The starting design is a minibinder of 91 residues, built from three helices with a long loop between the first two. Its target is an Mce-associated membrane protein from Pseudonocardiaceae, possibly just one domain of it. At the outset, the binder has no well-defined position on the target. All structures and binding effects described here come from model predictions, and none is an experimental finding.

Target sequence: MTAVQEELVTEDEVPVAKRPSRRWPLIGLIVLCLGLGGWFRWQATTLWDDPAAQNQALVDPSGTSQVASEIGDALGKVFSYRYDNTAQTEQAAKQVLAGDALGQYDKLFAEVRKQAPAQKLVLTTKAVLTGVSLLDGDRAQLLVFLDQSATRGDNNQSAVAPAQLTVTAQRQDGHWRITGLQPR

Starting binder sequence: PSLEEKFEEEFEEFLRKEGLMRGNELNILVDSPEMFYELMERMFNLFFDEFLEEFGDEYAGYSEEELYEKLFKAFYKYYKREFKKWKKKNQ

Each variant carries one substitution in the binder and is compared with the parent sequence, meaning the best design up to that point.

We begin in helix 2 with arginine 42 to histidine. Since the parent sequence has no settled placement, Arg42 has no contacts we can trust. The substitution is computed to be unfavorable. The variant is not reliably placed either, so contacts cannot tell us whether the shorter reach or the loss of positive charge matters.

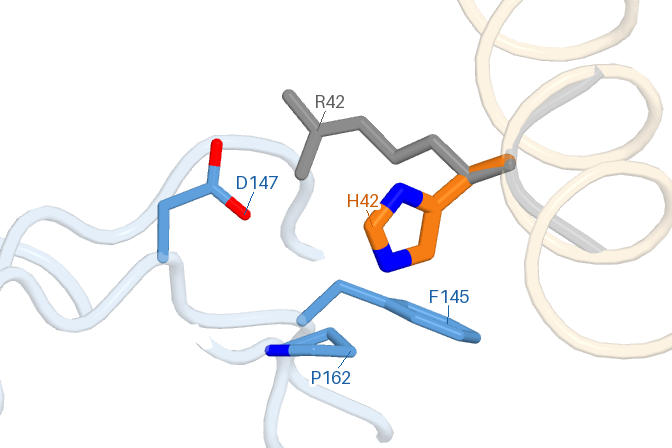
Arginine 42 to histidine near target Phe145, Asp147 and Pro162, with the old side chain in gray, the new one in orange and target residues in blue. Each close-up shows one of several predicted models, with close polar atoms joined by dashes; the text counts only contacts that most of the models share.

Tyrosine 68 to glutamate puts an acid in place of an aromatic ring in helix 3, again at a position with no assignable partners. Predicted binding is weaker. The placement remains uncertain, and we can only guess that the ring offers a useful packing surface.

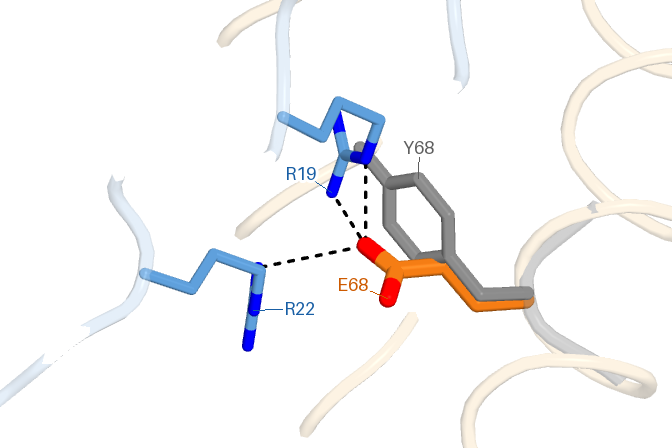
Tyrosine 68 to glutamate, shown with target Arg19 and Arg22.

In the binder's long loop, arginine 22 to tyrosine replaces another residue whose contacts are undefined. The result is a predicted gain. The binder now takes a definite position, with Tyr22 resting against target Leu58. A flat ring can cover a hydrocarbon side chain without burying a charge, which probably helps to anchor the loop. Tyr22 becomes part of the parent sequence.

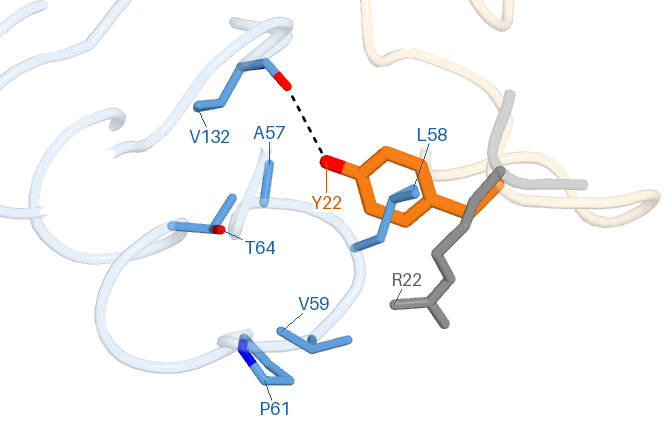
Arginine 22 to tyrosine, with target Leu58 and its neighbors Ala57, Val59, Pro61, Thr64 and Val132.

Glutamate 69 to alanine trims a helix 3 residue that only grazes target Ala17. Predicted binding is essentially unchanged. Alanine makes the same glancing contact, suggesting that the acid contributes little here. The parent sequence keeps Glu69.

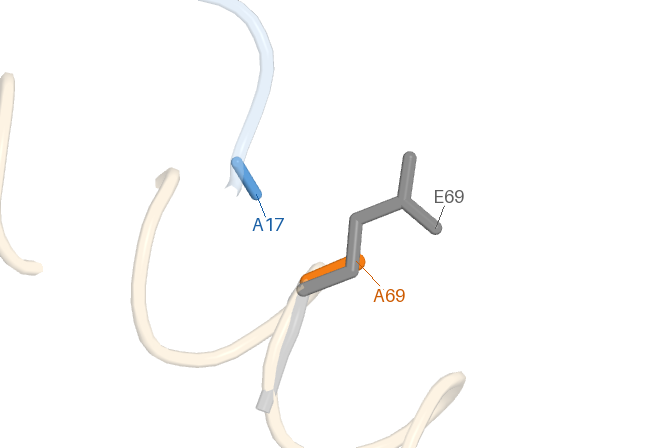
Glutamate 69 to alanine beside target Ala17.

Further along helix 3 comes tyrosine 76 to leucine. The tyrosine lies against Val14 and Pro15, near the target's N terminus. This substitution is predicted to be harmful, and the binder loses its definite position. Leucine is also hydrophobic, so its branched shape may simply suit this site less well.

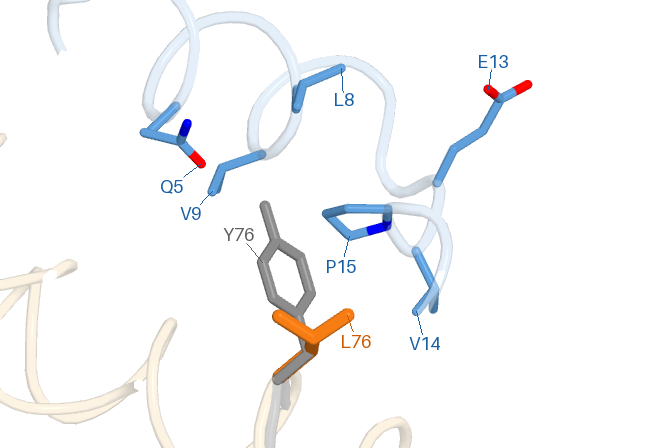
Tyrosine 76 to leucine, with target Glu13, Val14 and Pro15 among the residues drawn.

Methionine 43 to aspartate alters a helix 2 residue that packs against Phe145, on a strand of the target. A large loss is predicted, and no dependable binding arrangement remains. The likely reason is that a carboxylate pressed against a phenyl ring must shed water without gaining a polar partner.

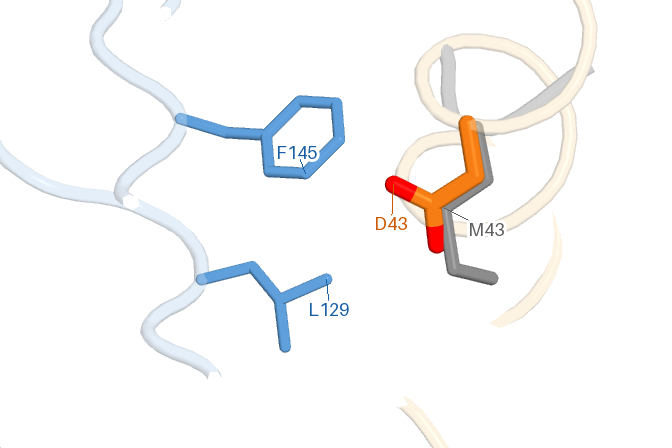
Methionine 43 to aspartate, facing target Leu129 and Phe145.

We return to helix 3 for tyrosine 68 to asparagine. In the present parent sequence, the ring lies along target Ala17, Lys18 and Arg19. The variant is computed to be unfavorable. The binder shifts, Asn68 forms a hydrogen bond to target Arg19, and binder Met43 picks up target Leu143. These additions apparently do not repay the lost ring packing, a reading that also fits the earlier glutamate at this position.

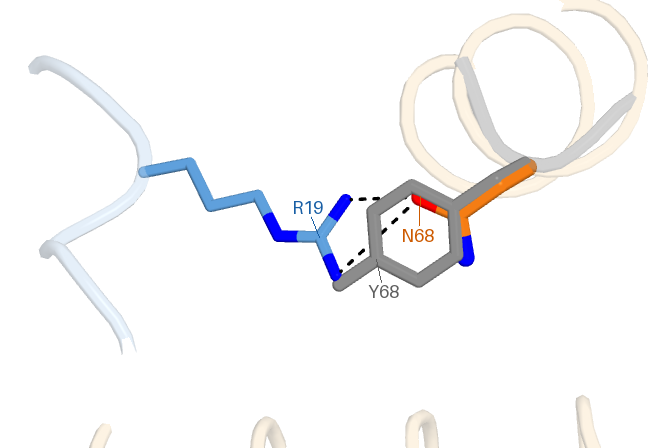
Tyrosine 68 to asparagine next to target Arg19.

Tyrosine 76 to arginine places a long cation where the ring meets target Val14 and Pro15. Predicted binding is weaker, and the binder's placement becomes doubtful. Neither of those target side chains can pair with a charge, which may account for the poor match.

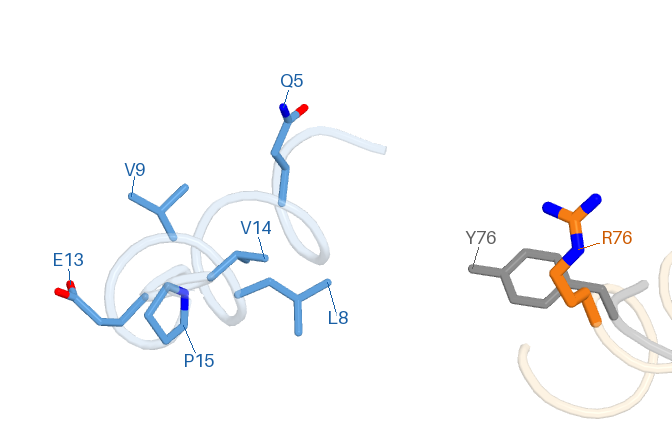
Tyrosine 76 to arginine, drawn with the target segment that includes Glu13, Val14 and Pro15.

Leucine 39 to phenylalanine enlarges a helix 2 side chain that sits on target Val128 and Leu129. The substitution is predicted to be tolerated, with no clear gain. Phe39 keeps Leu129 and trades Val128 for Phe145, while binder Met43 reaches target Leu143. One set of nonpolar contacts seems to replace another of similar value, and the parent sequence stays as it is.

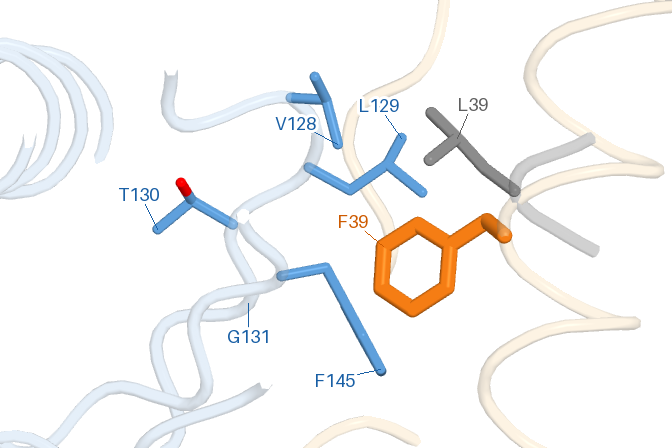
Leucine 39 to phenylalanine, with target Val128 through Gly131 and Phe145.

Also in helix 2, leucine 46 to alanine shortens a residue nestled among target Leu143, Phe145, Gln164 and Arg184. This is predicted to be severely damaging, and the complex no longer has a well-defined arrangement. A methyl group probably cannot span the space between these residues. Because alanine suits helices well, lost packing is a likelier cause than a disrupted helix.

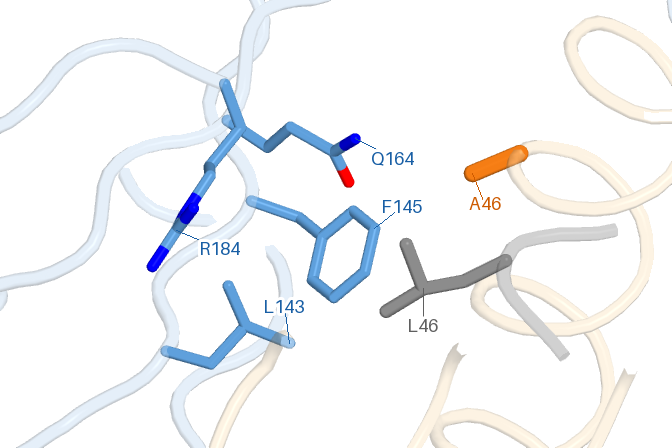
Leucine 46 to alanine amid target Leu143, Phe145, Gln164 and Arg184.

Proline 33 to tyrosine changes a residue near the start of helix 2 that has no consistent contact with the target. The outcome is a predicted loss, along with an uncertain placement. Interface contacts do not explain this. Proline often fits the first turn of a helix, so it may help the binder hold its own shape.

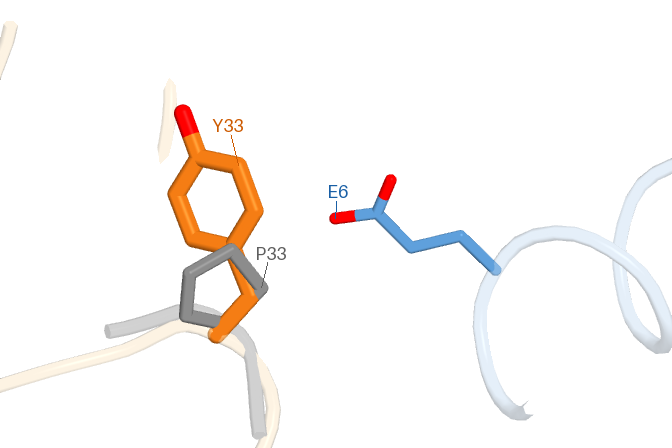
Proline 33 to tyrosine, shown with target Glu6.

Tyrosine 22 to asparagine exchanges the loop ring that covers target Leu58 for a small amide. Predicted binding is much weaker, and the binder again lacks a settled position. Both arginine and asparagine fare worse than tyrosine here, so the ring's packing probably matters more than mere removal of the original charge.

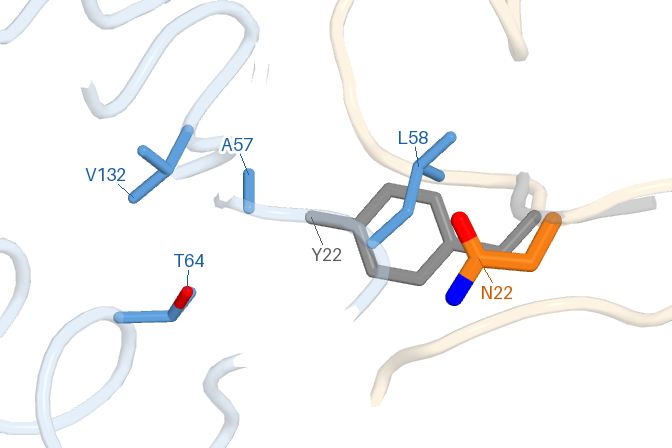
Tyrosine 22 to asparagine, with target Ala57, Leu58, Thr64 and Val132.

Leucine 39 to isoleucine moves the branch point of the side chain that contacts target Val128 and Leu129, leaving its size the same. The substitution is computed to be strongly favorable. The binder resettles with Ile39 against target Leu129 and Phe145. Binder Leu20 now also meets Phe145, while binder Arg42 packs against target Pro162 and hydrogen-bonds to the backbone of target Ala163.

Recall that phenylalanine at this position reaches Leu129 and Phe145 too, without a predicted gain. The benefit therefore seems to come from how isoleucine's shape lets the surrounding residues seat themselves. Ile39 is carried forward.

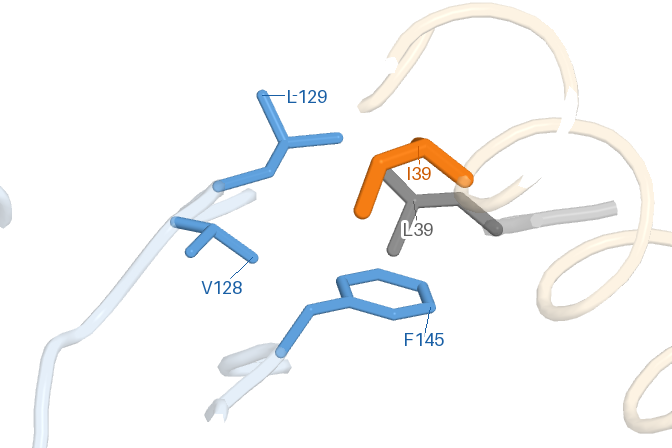
Leucine 39 to isoleucine, facing target Val128, Leu129 and Phe145.

In helix 1, glutamate 18 to arginine reverses the charge of a residue that packs against target Leu143 and forms a salt bridge with target Arg184. The predicted loss is large, and the binder can no longer be placed with confidence. Most likely, an attractive ion pair has given way to repulsion between two arginines.

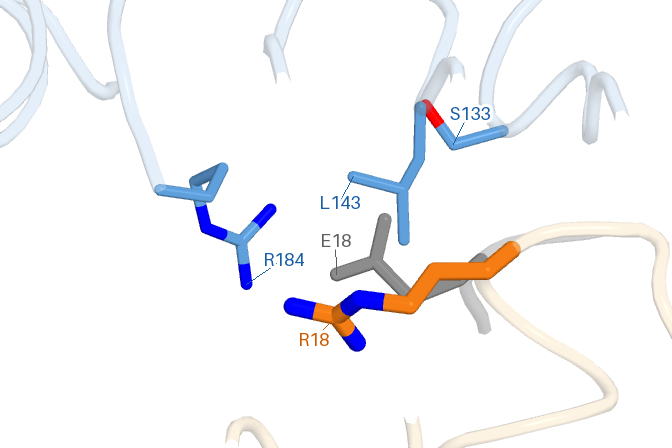
Glutamate 18 to arginine near target Ser133, Leu143 and Arg184.

Asparagine 27 to leucine makes a loop position nonpolar where it just brushes target Leu129 and Thr130. It is predicted to be harmless but no improvement. Leu27 still only skims Leu129, although binder Leu20 gains contact with target Gly131. The position is probably too peripheral to bury much surface, and Asn27 is retained.

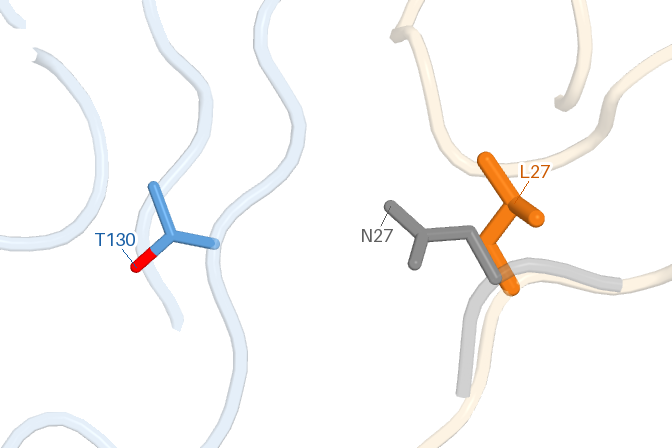
Asparagine 27 to leucine beside target Thr130.

Methionine 43 to isoleucine offers target Phe145, which the methionine contacts, a shorter, branched partner. This is predicted to be advantageous. Ile43 still packs against Phe145, and the binder shifts so that its Ile28 meets target Leu129 and its Tyr76 gains packing against target Pro15. Unlike aspartate, isoleucine keeps the site nonpolar, and its lower flexibility may steady the fit. It joins the parent sequence.

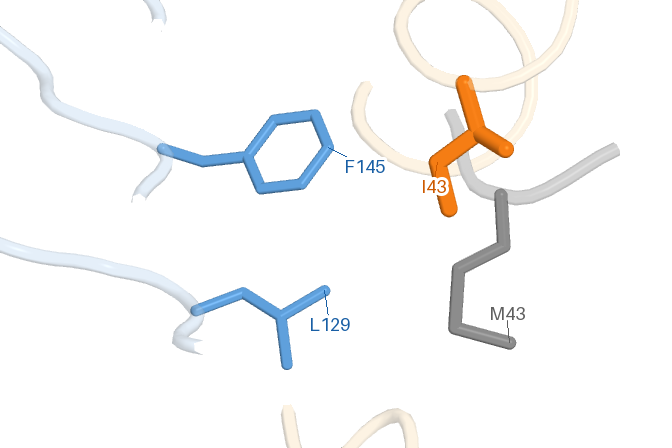
Methionine 43 to isoleucine, with target Leu129 and Phe145.

Tyrosine 76 to methionine puts a flexible chain in place of the ring lying on target Val14 and Pro15. Predicted binding stays about the same. Yet the binder shifts, Met76 finds no lasting partner, and binder Phe72 loses target Ala17. The contacts do not explain why methionine is tolerated when leucine and arginine are not, though those were tried in an earlier parent sequence that may have depended more on this site. Tyr76 stays, but we cannot call its ring essential.

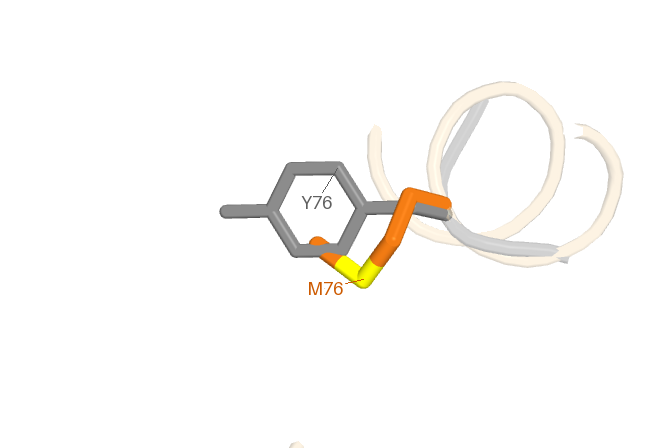
Tyrosine 76 to methionine, with no target residue near enough to be drawn.

The best design overall combines arginine 22 to tyrosine, leucine 39 to isoleucine and methionine 43 to isoleucine. Its predicted binding is far stronger than that of the starting design, and its modelled interface is well defined.

Final binder sequence: PSLEEKFEEEFEEFLRKEGLMYGNELNILVDSPEMFYEIMERIFNLFFDEFLEEFGDEYAGYSEEELYEKLFKAFYKYYKREFKKWKKKNQ

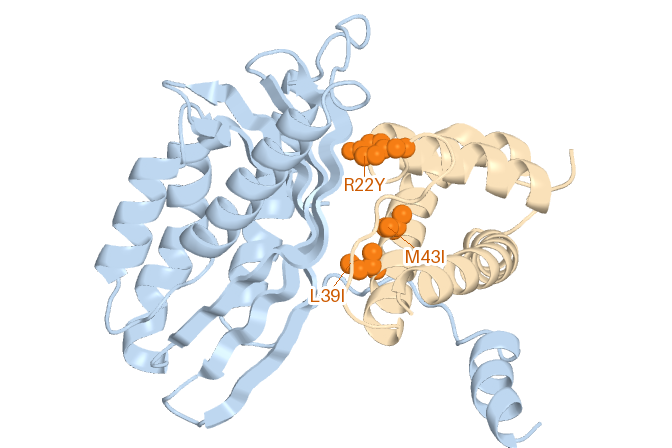
The whole final complex, with the target in pale blue, the binder in pale orange and the side chains that differ from the start as orange spheres.

For this target, the predictions favor a close nonpolar fit over the strand surface formed by Leu129, Leu143 and Phe145. Binder Ile39, Ile43 and Leu46 carry that fit, supported by Leu20 and Ile28 from the loop. Isoleucine is the best of the residues tried at 39 and 43, and position 46 appears to need leucine's bulk. Aromatic rings are favored at binder position 22, against target Leu58, and at 68, against target Ala17 and Arg19. Binder Phe48, Phe72 and Tyr76 extend the packing along the target's N-terminal stretch, with some latitude at 76.

Around this core, the modelled interface pairs opposite charges. Binder Glu18 and Glu50 meet target Arg184, and binder Asp49 and Glu64 meet target Arg19. Binder Arg42 forms a salt bridge with target Asp147 and hydrogen-bonds to the backbone of target Leu146 and Ala163. Of these charged positions, only 18 and 42 are probed by substitution, and both favor the original residue. Binder Glu38 lies near the like charge of target Asp147, a possible strain that remains untested.

The predictions argue against an acid at binder position 43, a positive charge at 18, a much smaller side chain at 46, small polar residues at 22 or 68, and replacing Pro33 with tyrosine. The substitutions tried at the fringe, positions 27 and 69, make little predicted difference, whereas the shape of the side chains facing target Phe145 makes a great deal.